Mutations at the interface between a nanobody and a VapC family toxin

A methionine on a surface helix, with an isoleucine beside it and an aspartate one turn further on, marks the site studied here. The target is a VapC family toxin from a type II toxin-antitoxin system of Actinomycetota, and the binder is a nanobody. All structures are computed, and each effect on binding is a judgment drawn from a model's assessment of the predicted interface, not a measurement.

Target sequence: MKLLLDTHAFLWLTLGDDRLPQSARMIIDASDDIVLSTASVWEAEIKRAAGRLRVPPVEASAHAAGIPVIPVTATEATHAAGLPRHHRDPFDRMLVAQAQLSSRVLITRDADLRSYAVAVAW

Starting nanobody: EVQLVESGGGLVQPGGSLRLSCTTSTSIGEVEVMGWYRQAPGKQRELVASISDEGKTNYADSMKGRFTISRDNARNTVFLEMNNLTTEDTAVYYCNAIVLEPTLIFQEYWGQGTQVTVSS

The two are predicted to dock like this:
Amino acid sequence: MKLLLDTHAFLWLTLGDDRLPQSARMIIDASDDIVLSTASVWEAEIKRAAGRLRVPPVEASAHAAGIPVIPVTATEATHAAGLPRHHRDPFDRMLVAQAQLSSRVLITRDADLRSYAVAVAW
Amino acid sequence: EVQLVESGGGLVQPGGSLRLSCTTSTSIGEVEVMGWYRQAPGKQRELVASISDEGKTNYADSMKGRFTISRDNARNTVFLEMNNLTTEDTAVYYCNAIVLEPTLIFQEYWGQGTQVTVSS
Repeated sequence: MKLLLDTHAFLWLTLGDDRLPQSARMIIDASDDIVLSTASVWEAEIKRAAGRLRVPPVEASAHAAGIPVIPVTATEATHAAGLPRHHRDPFDRMLVAQAQLSSRVLITRDADLRSYAVAVAW
Repeated sequence: EVQLVESGGGLVQPGGSLRLSCTTSTSIGEVEVMGWYRQAPGKQRELVASISDEGKTNYADSMKGRFTISRDNARNTVFLEMNNLTTEDTAVYYCNAIVLEPTLIFQEYWGQGTQVTVSS
């Protein structure tokens, strides 16, 4: 099972935060292929720079956890731009596009993303 | 609907062994992850072990070496072999399954539990 973590799932996983539900932990533990998007690094670092998120640097945290950070490609950006307008957040739209194109399960609490043709777990 | 049926619990002496089984019936979806949790009186439910449909296992640190999880995908059945049992292993053991449904949503399901009692 191939996973793509959203920003909060990644942070809660790496910080050992109980807000990551046990069902999500079971799926993560069952997977050999877990990645974080550069889009999620960007989203989290915007919040860190604004003082709204007090965590270690996100890329370093991913490296320490052995979680690869995947780039955003032009093909993925084009796909994200063409998604139905169920959701307006460009970071979330990018994650949906990346998950669809790479056949990954998106680990996310955001119920609005269930409107897309993408496998979702929480 | 998804239904989980546990069996194999009971009374056993310290140092003894038990084999739990849980069969998942489903008319929808694919059973992706199965596992066992336990809850002792006055304690929170805790993970014992889990296993993916590809056979990848995960164990709580305190269970390593004494417990073995296995799975028969053809029957959607998960097993827990419990060896060298102590009174600390007395608990209700719950089967758990995570199912990928046709809606592309992963859903978690629980059994009703089976009692394991370790006593002289």

Residues are numbered sequentially along each chain, not by an antibody scheme. The nanobody meets the target's helix around Met26, while its CDR3 loop also runs along the target's C-terminal stretch, Ala117 to Ala121. Each mutant is made from and compared with the reference, the best design so far.

Mutant 1. Ser50Tyr replaces a small CDR2 residue that only grazes the target's Met26. The mutant ranks about level with the starting design, which remains the reference. The tyrosine lies against target Met26 and Asp29 and hydrogen-bonds to Asp29, and binder Val33 settles against Met26. Binder Lys56, Asn58 and Asn96 each give up some contact, however, and binder Glu54 comes near the like-charged target Asp32, so gains and losses may cancel.

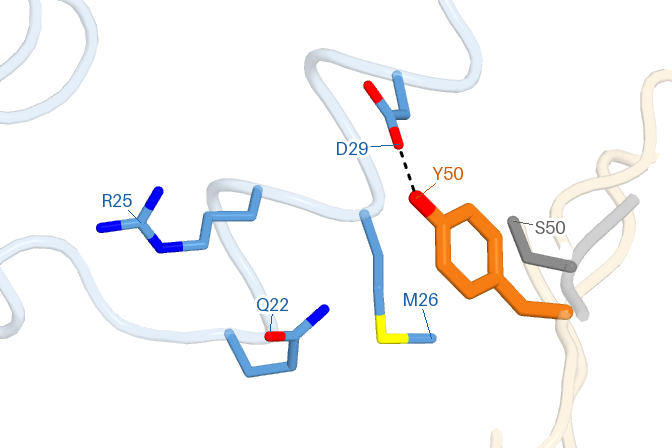
Ser50Tyr near target Gln22, Arg25, Met26 and Asp29, with the old side chain in gray, the new one in orange and target residues in blue. The close-ups each come from a single predicted structure, whose polar contacts are dashed; the text goes by what most predictions agree on, which may be fewer bonds.

Mutant 2. Val33Ile is combined with Ser50Tyr. Val33, in CDR1, only brushes target Met1, Met26 and Ala30, and Ser50 lightly touches Met26. The pair is predicted to bind better and becomes the reference. Tyr50 makes the same contacts as in mutant 1, while Ile33 packs against target Met26 and Ile27. Ile33 alone distinguishes the two mutants, and its extra carbon probably fills out this hydrophobic patch.

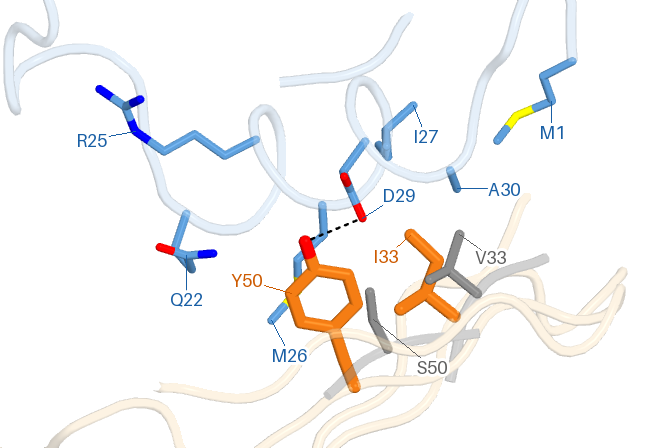
Val33Ile and Ser50Tyr near target Met1, Met26, Ile27, Asp29 and Ala30.

Mutant 3. Tyr50Ser removes the ring that contacts target Met26 and Asp29, and Ile105Asn changes a CDR3 residue that rests on target Arg114. This mutant ranks far lower, and the model cannot place it with confidence. Both mutations exchange a large packing surface for a smaller, polar side chain, but this comparison cannot divide the loss between them.

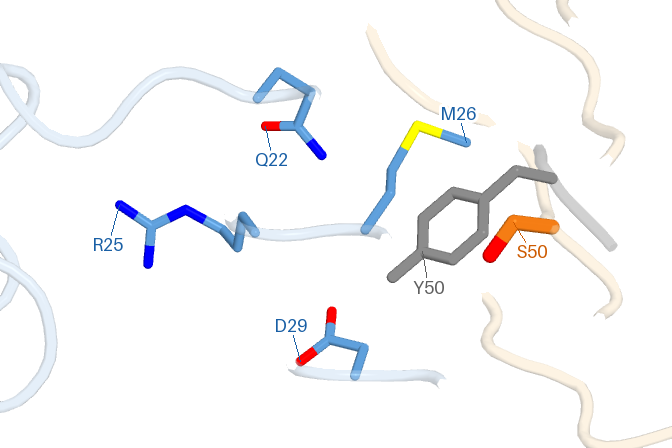
Tyr50Ser beside target Gln22, Arg25, Met26 and Asp29.

Mutant 4. Ile28Asp alters a CDR1 residue with no steady contact to the target. By the model, the mutant is more likely to bind, and it becomes the reference. Asp28 makes no lasting contact either, so the contacts do not explain the gain.

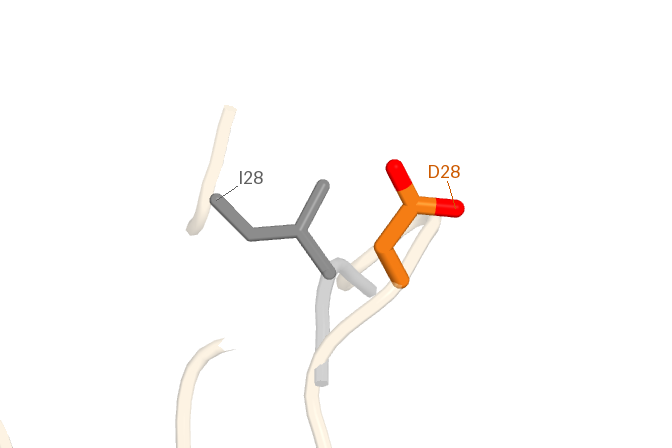
Ile28Asp, with no target residue close enough to be drawn.

Mutant 5. Tyr50Arg and Ile105Leu change the residues that touch target Met26 and Asp29, and target Arg114, respectively. Predicted binding is far worse, with no reliable pose. Leucine retains the hydrophobic character of isoleucine, so placing a charge beside Met26 is the larger chemical change, although the two effects are not separated here.

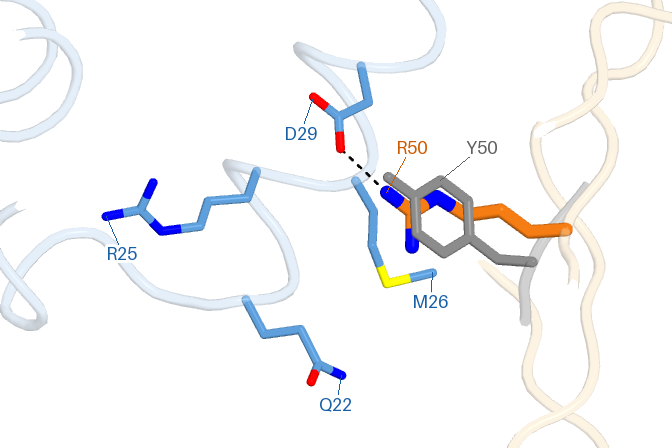
Tyr50Arg beside target Gln22, Arg25, Met26 and Asp29.

Mutant 6. Leu104Met and Phe106Leu both fall in CDR3. Leu104 lies along target Ala117, Val118 and Ala119, Phe106 sits among target Met1, Ile27, Val105 and Ala121, and both form backbone hydrogen bonds with target Val120. The mutant ranks far below the reference. Yet the new residues keep all these partners, and binder Ile105 adds packing on Val120, so the contacts do not account for the drop. Leucine may fill the phenylalanine's pocket less fully, or the flexible methionine may fit less snugly.

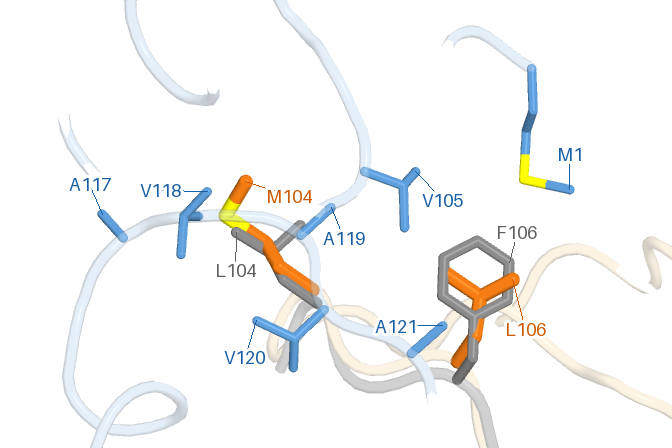
Leu104Met and Phe106Leu near target Met1, Val105 and Ala117 to Ala121.

Mutant 7. Tyr50Ser, now on its own, takes away the tyrosine's packing on target Met26 and Asp29 and its hydrogen bond to Asp29. The mutant is predicted to bind worse. Serine hardly reaches Met26, and a salt bridge gained between binder Lys56 and target Asp32 does not make up the difference. Tyrosine thus matters in this background, although it made little difference in mutant 1. The steeper fall of mutant 3 suggests that Asn105 carried a cost too, though that mutant lacked Asp28.

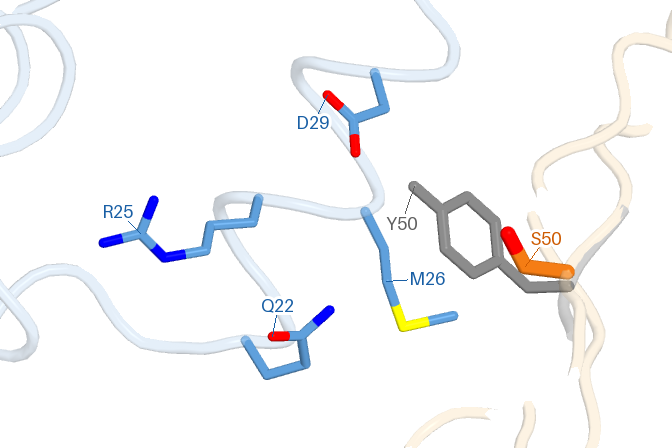
The single mutation Tyr50Ser near target Gln22, Arg25, Met26 and Asp29.

Mutant 8. Ile98Val shortens a CDR3 side chain that packs against target Ser23, Met26 and Ile27, while Leu104Trp enlarges the one along target Ala117 to Ala119. The model finds this mutant far less likely to bind and gives it no dependable pose. Valine could leave a gap against the helix, or tryptophan could crowd the backbone pairing with target Val120; neither is tested alone.

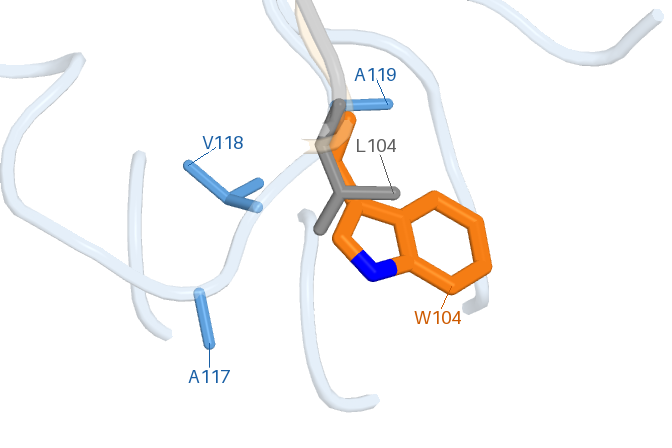
Leu104Trp beside target Ala117, Val118 and Ala119.

Mutant 9. Tyr50Arg singly replaces the ring that lies on target Met26 and hydrogen-bonds to Asp29. The mutant ranks far lower, and its placement is uncertain. Arginine could in principle pair with Asp29, but a charged, flexible chain is probably a poor cover for Met26, and target Arg25 is nearby. This mutation is enough to account for mutant 5, leaving the effect of Leu105 unknown.

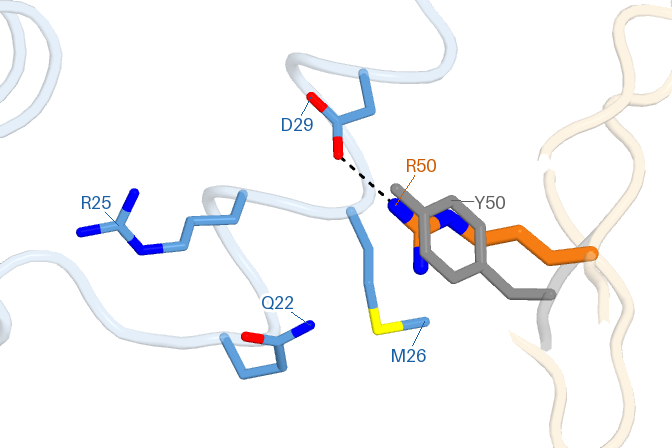
The single mutation Tyr50Arg near target Gln22, Arg25, Met26 and Asp29.

Mutant 10. Tyr50Asp puts an acid in place of the ring touching target Met26 and Asp29, and Phe106Tyr adds a hydroxyl to the ring among target Met1, Ile27, Val105 and Ala121. The pair is predicted to bind far worse, and no convincing pose emerges. Asp50 might repel Asp29, and the hydroxyl might be buried without a partner; either or both could be responsible.

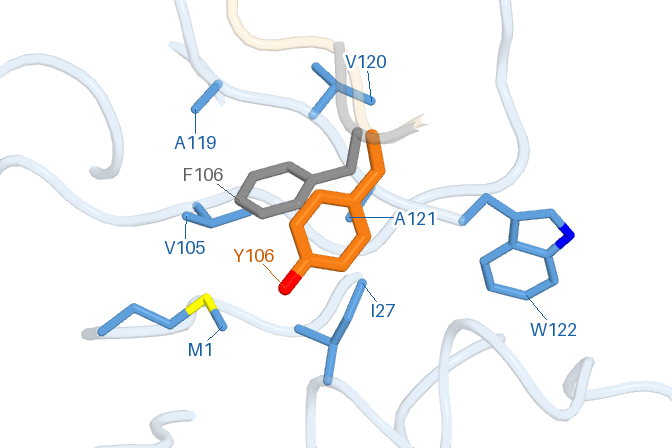
Phe106Tyr, overlaid on the reference pose, among target Met1, Ile27, Val105 and Ala119 to Trp122.

Mutant 11. Ile33Leu shifts the branch of the side chain on target Met26 and Ile27, and Tyr50Arg again replaces the ring on Met26 and Asp29. The result ranks far lower, without a trustworthy pose. Since Arg50 does this by itself, the mutant shows only that Leu33 does not rescue it.

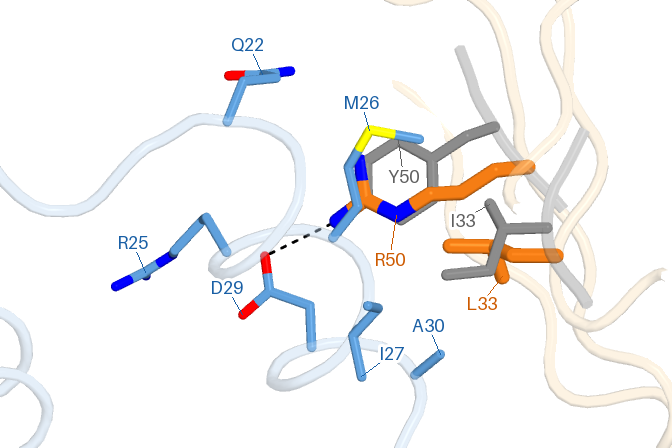
Ile33Leu and Tyr50Arg near target Arg25, Met26, Ile27, Asp29 and Ala30.

Mutant 12. Tyr50Asp and Phe106Leu remove two aromatic rings, one from target Met26 and Asp29 and the other from the pocket of target Met1, Ile27, Val105 and Ala121. By the model, binding is far less likely, and the pose is unresolved. Each mutation also appears in another low-ranking pair, mutants 10 and 6, which casts suspicion on both but isolates neither.

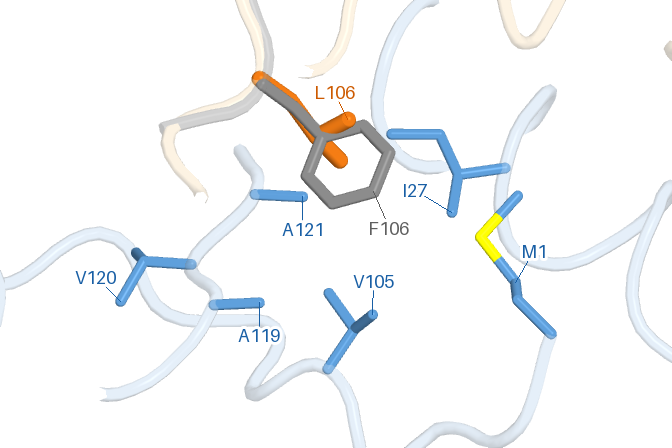
Phe106Leu, overlaid on the reference pose, among target Met1, Ile27, Val105 and Ala119 to Ala121.

Mutant 13. Ile33Tyr introduces a large ring where isoleucine packs against target Met26 and Ile27. Predicted binding is far worse, and the model settles on no confident arrangement. The space against the helix appears limited, accepting the step from valine to isoleucine but not the bulk and hydroxyl of tyrosine.

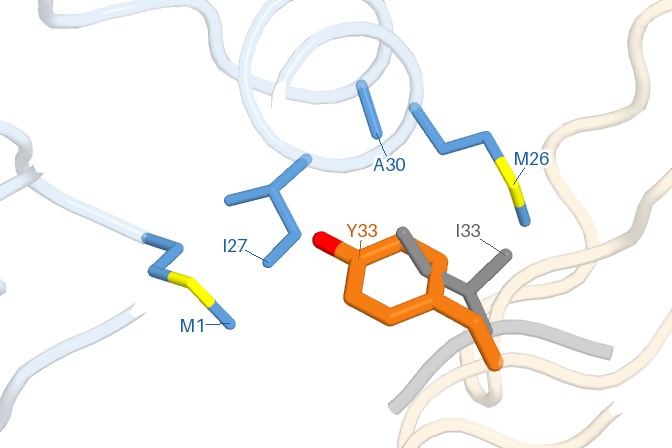
Ile33Tyr near target Met1, Met26, Ile27 and Ala30.

Mutant 14. Glu32His changes a CDR1 residue that just grazes target Met1, and Asp53Ser changes a CDR2 residue with no steady target contact. The mutant ranks higher and becomes the reference. His32 packs against Met1, while Ser53 remains out of steady contact. The added packing may help, as may removing two negative charges from a binder that faces target Asp29 and Asp32, but neither mutation can be credited alone.

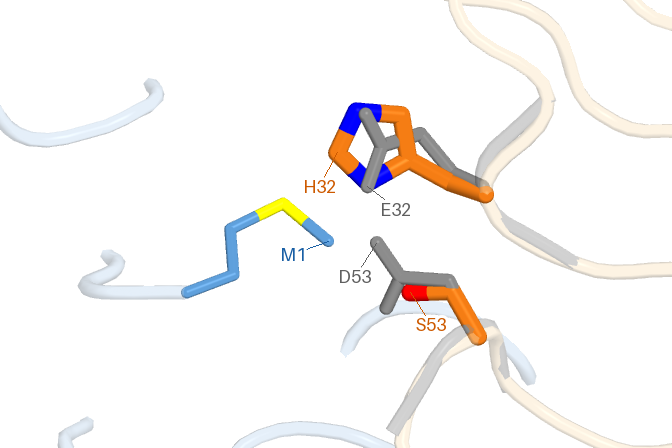
Glu32His and Asp53Ser, with target Met1.

Mutant 15. His32Ile replaces the ring on target Met1, and Tyr50Ser the ring on target Met26 and Asp29. This mutant is predicted to bind worse. Ile32 still packs on Met1, but Ser50 makes only glancing contact with Met26, and new packing of binder Tyr37 on Met26 and binder Phe106 on target Val120 does not compensate. The resemblance to mutant 7 suggests that losing the tyrosine could explain the decline.

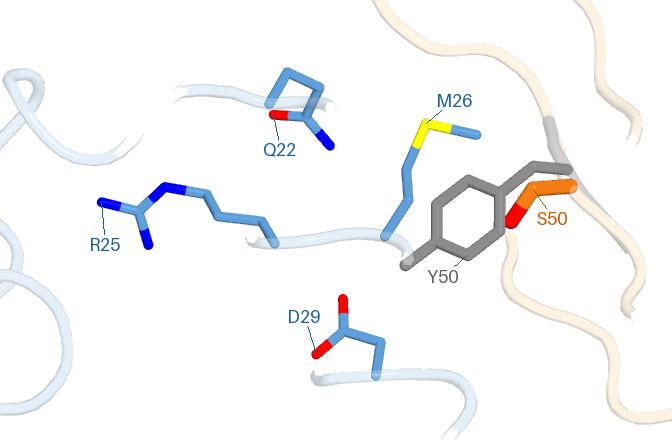
Tyr50Ser next to target Gln22, Arg25, Met26 and Asp29.

The best design overall is mutant 14, which carries Ile28Asp, Glu32His, Val33Ile, Tyr50 in place of Ser50, and Asp53Ser. It ranks far higher than the starting nanobody, and its interface is predicted with confidence.

Final nanobody: EVQLVESGGGLVQPGGSLRLSCTTSTSDGEVHIMGWYRQAPGKQRELVAYISSEGKTNYADSMKGRFTISRDNARNTVFLEMNNLTTEDTAVYYCNAIVLEPTLIFQEYWGQGTQVTVSS

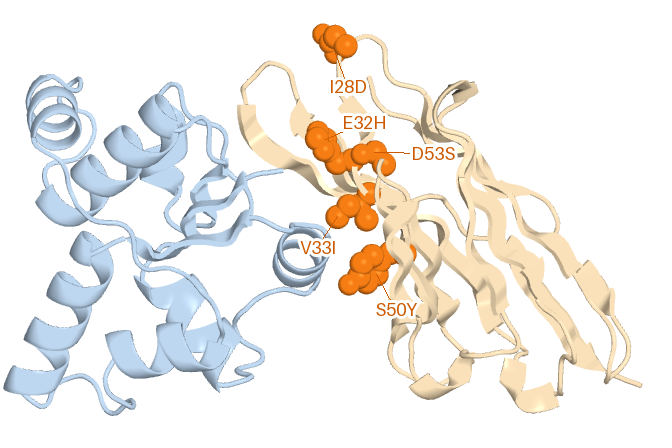
The final complex, with the target in pale blue, the binder in pale orange and the side chains that differ from the start as orange spheres.

The predictions favor a binder that covers the target's Met26 and Ile27 with closely fitting hydrophobic side chains: isoleucine at binder positions 33 and 98, and tyrosine at 50. That tyrosine also hydrogen-bonds to target Asp29, as do binder Asn58 and, through the target backbone, Lys56. In CDR3, the favored designs keep Leu104 and Phe106 paired with the backbone of target Val120, with the phenylalanine in its hydrophobic pocket and Ile105 against target Arg114, although these residues were only changed alongside others. At the edges, Asp28 is favored for reasons the contacts do not reveal, and His32 with Ser53 is favored as a pair. The clearest things to avoid are arginine or serine at binder position 50 and tyrosine at 33; aspartate at 50 and substitutions at 98 and 104 to 106 are suspect on the evidence of double mutants only.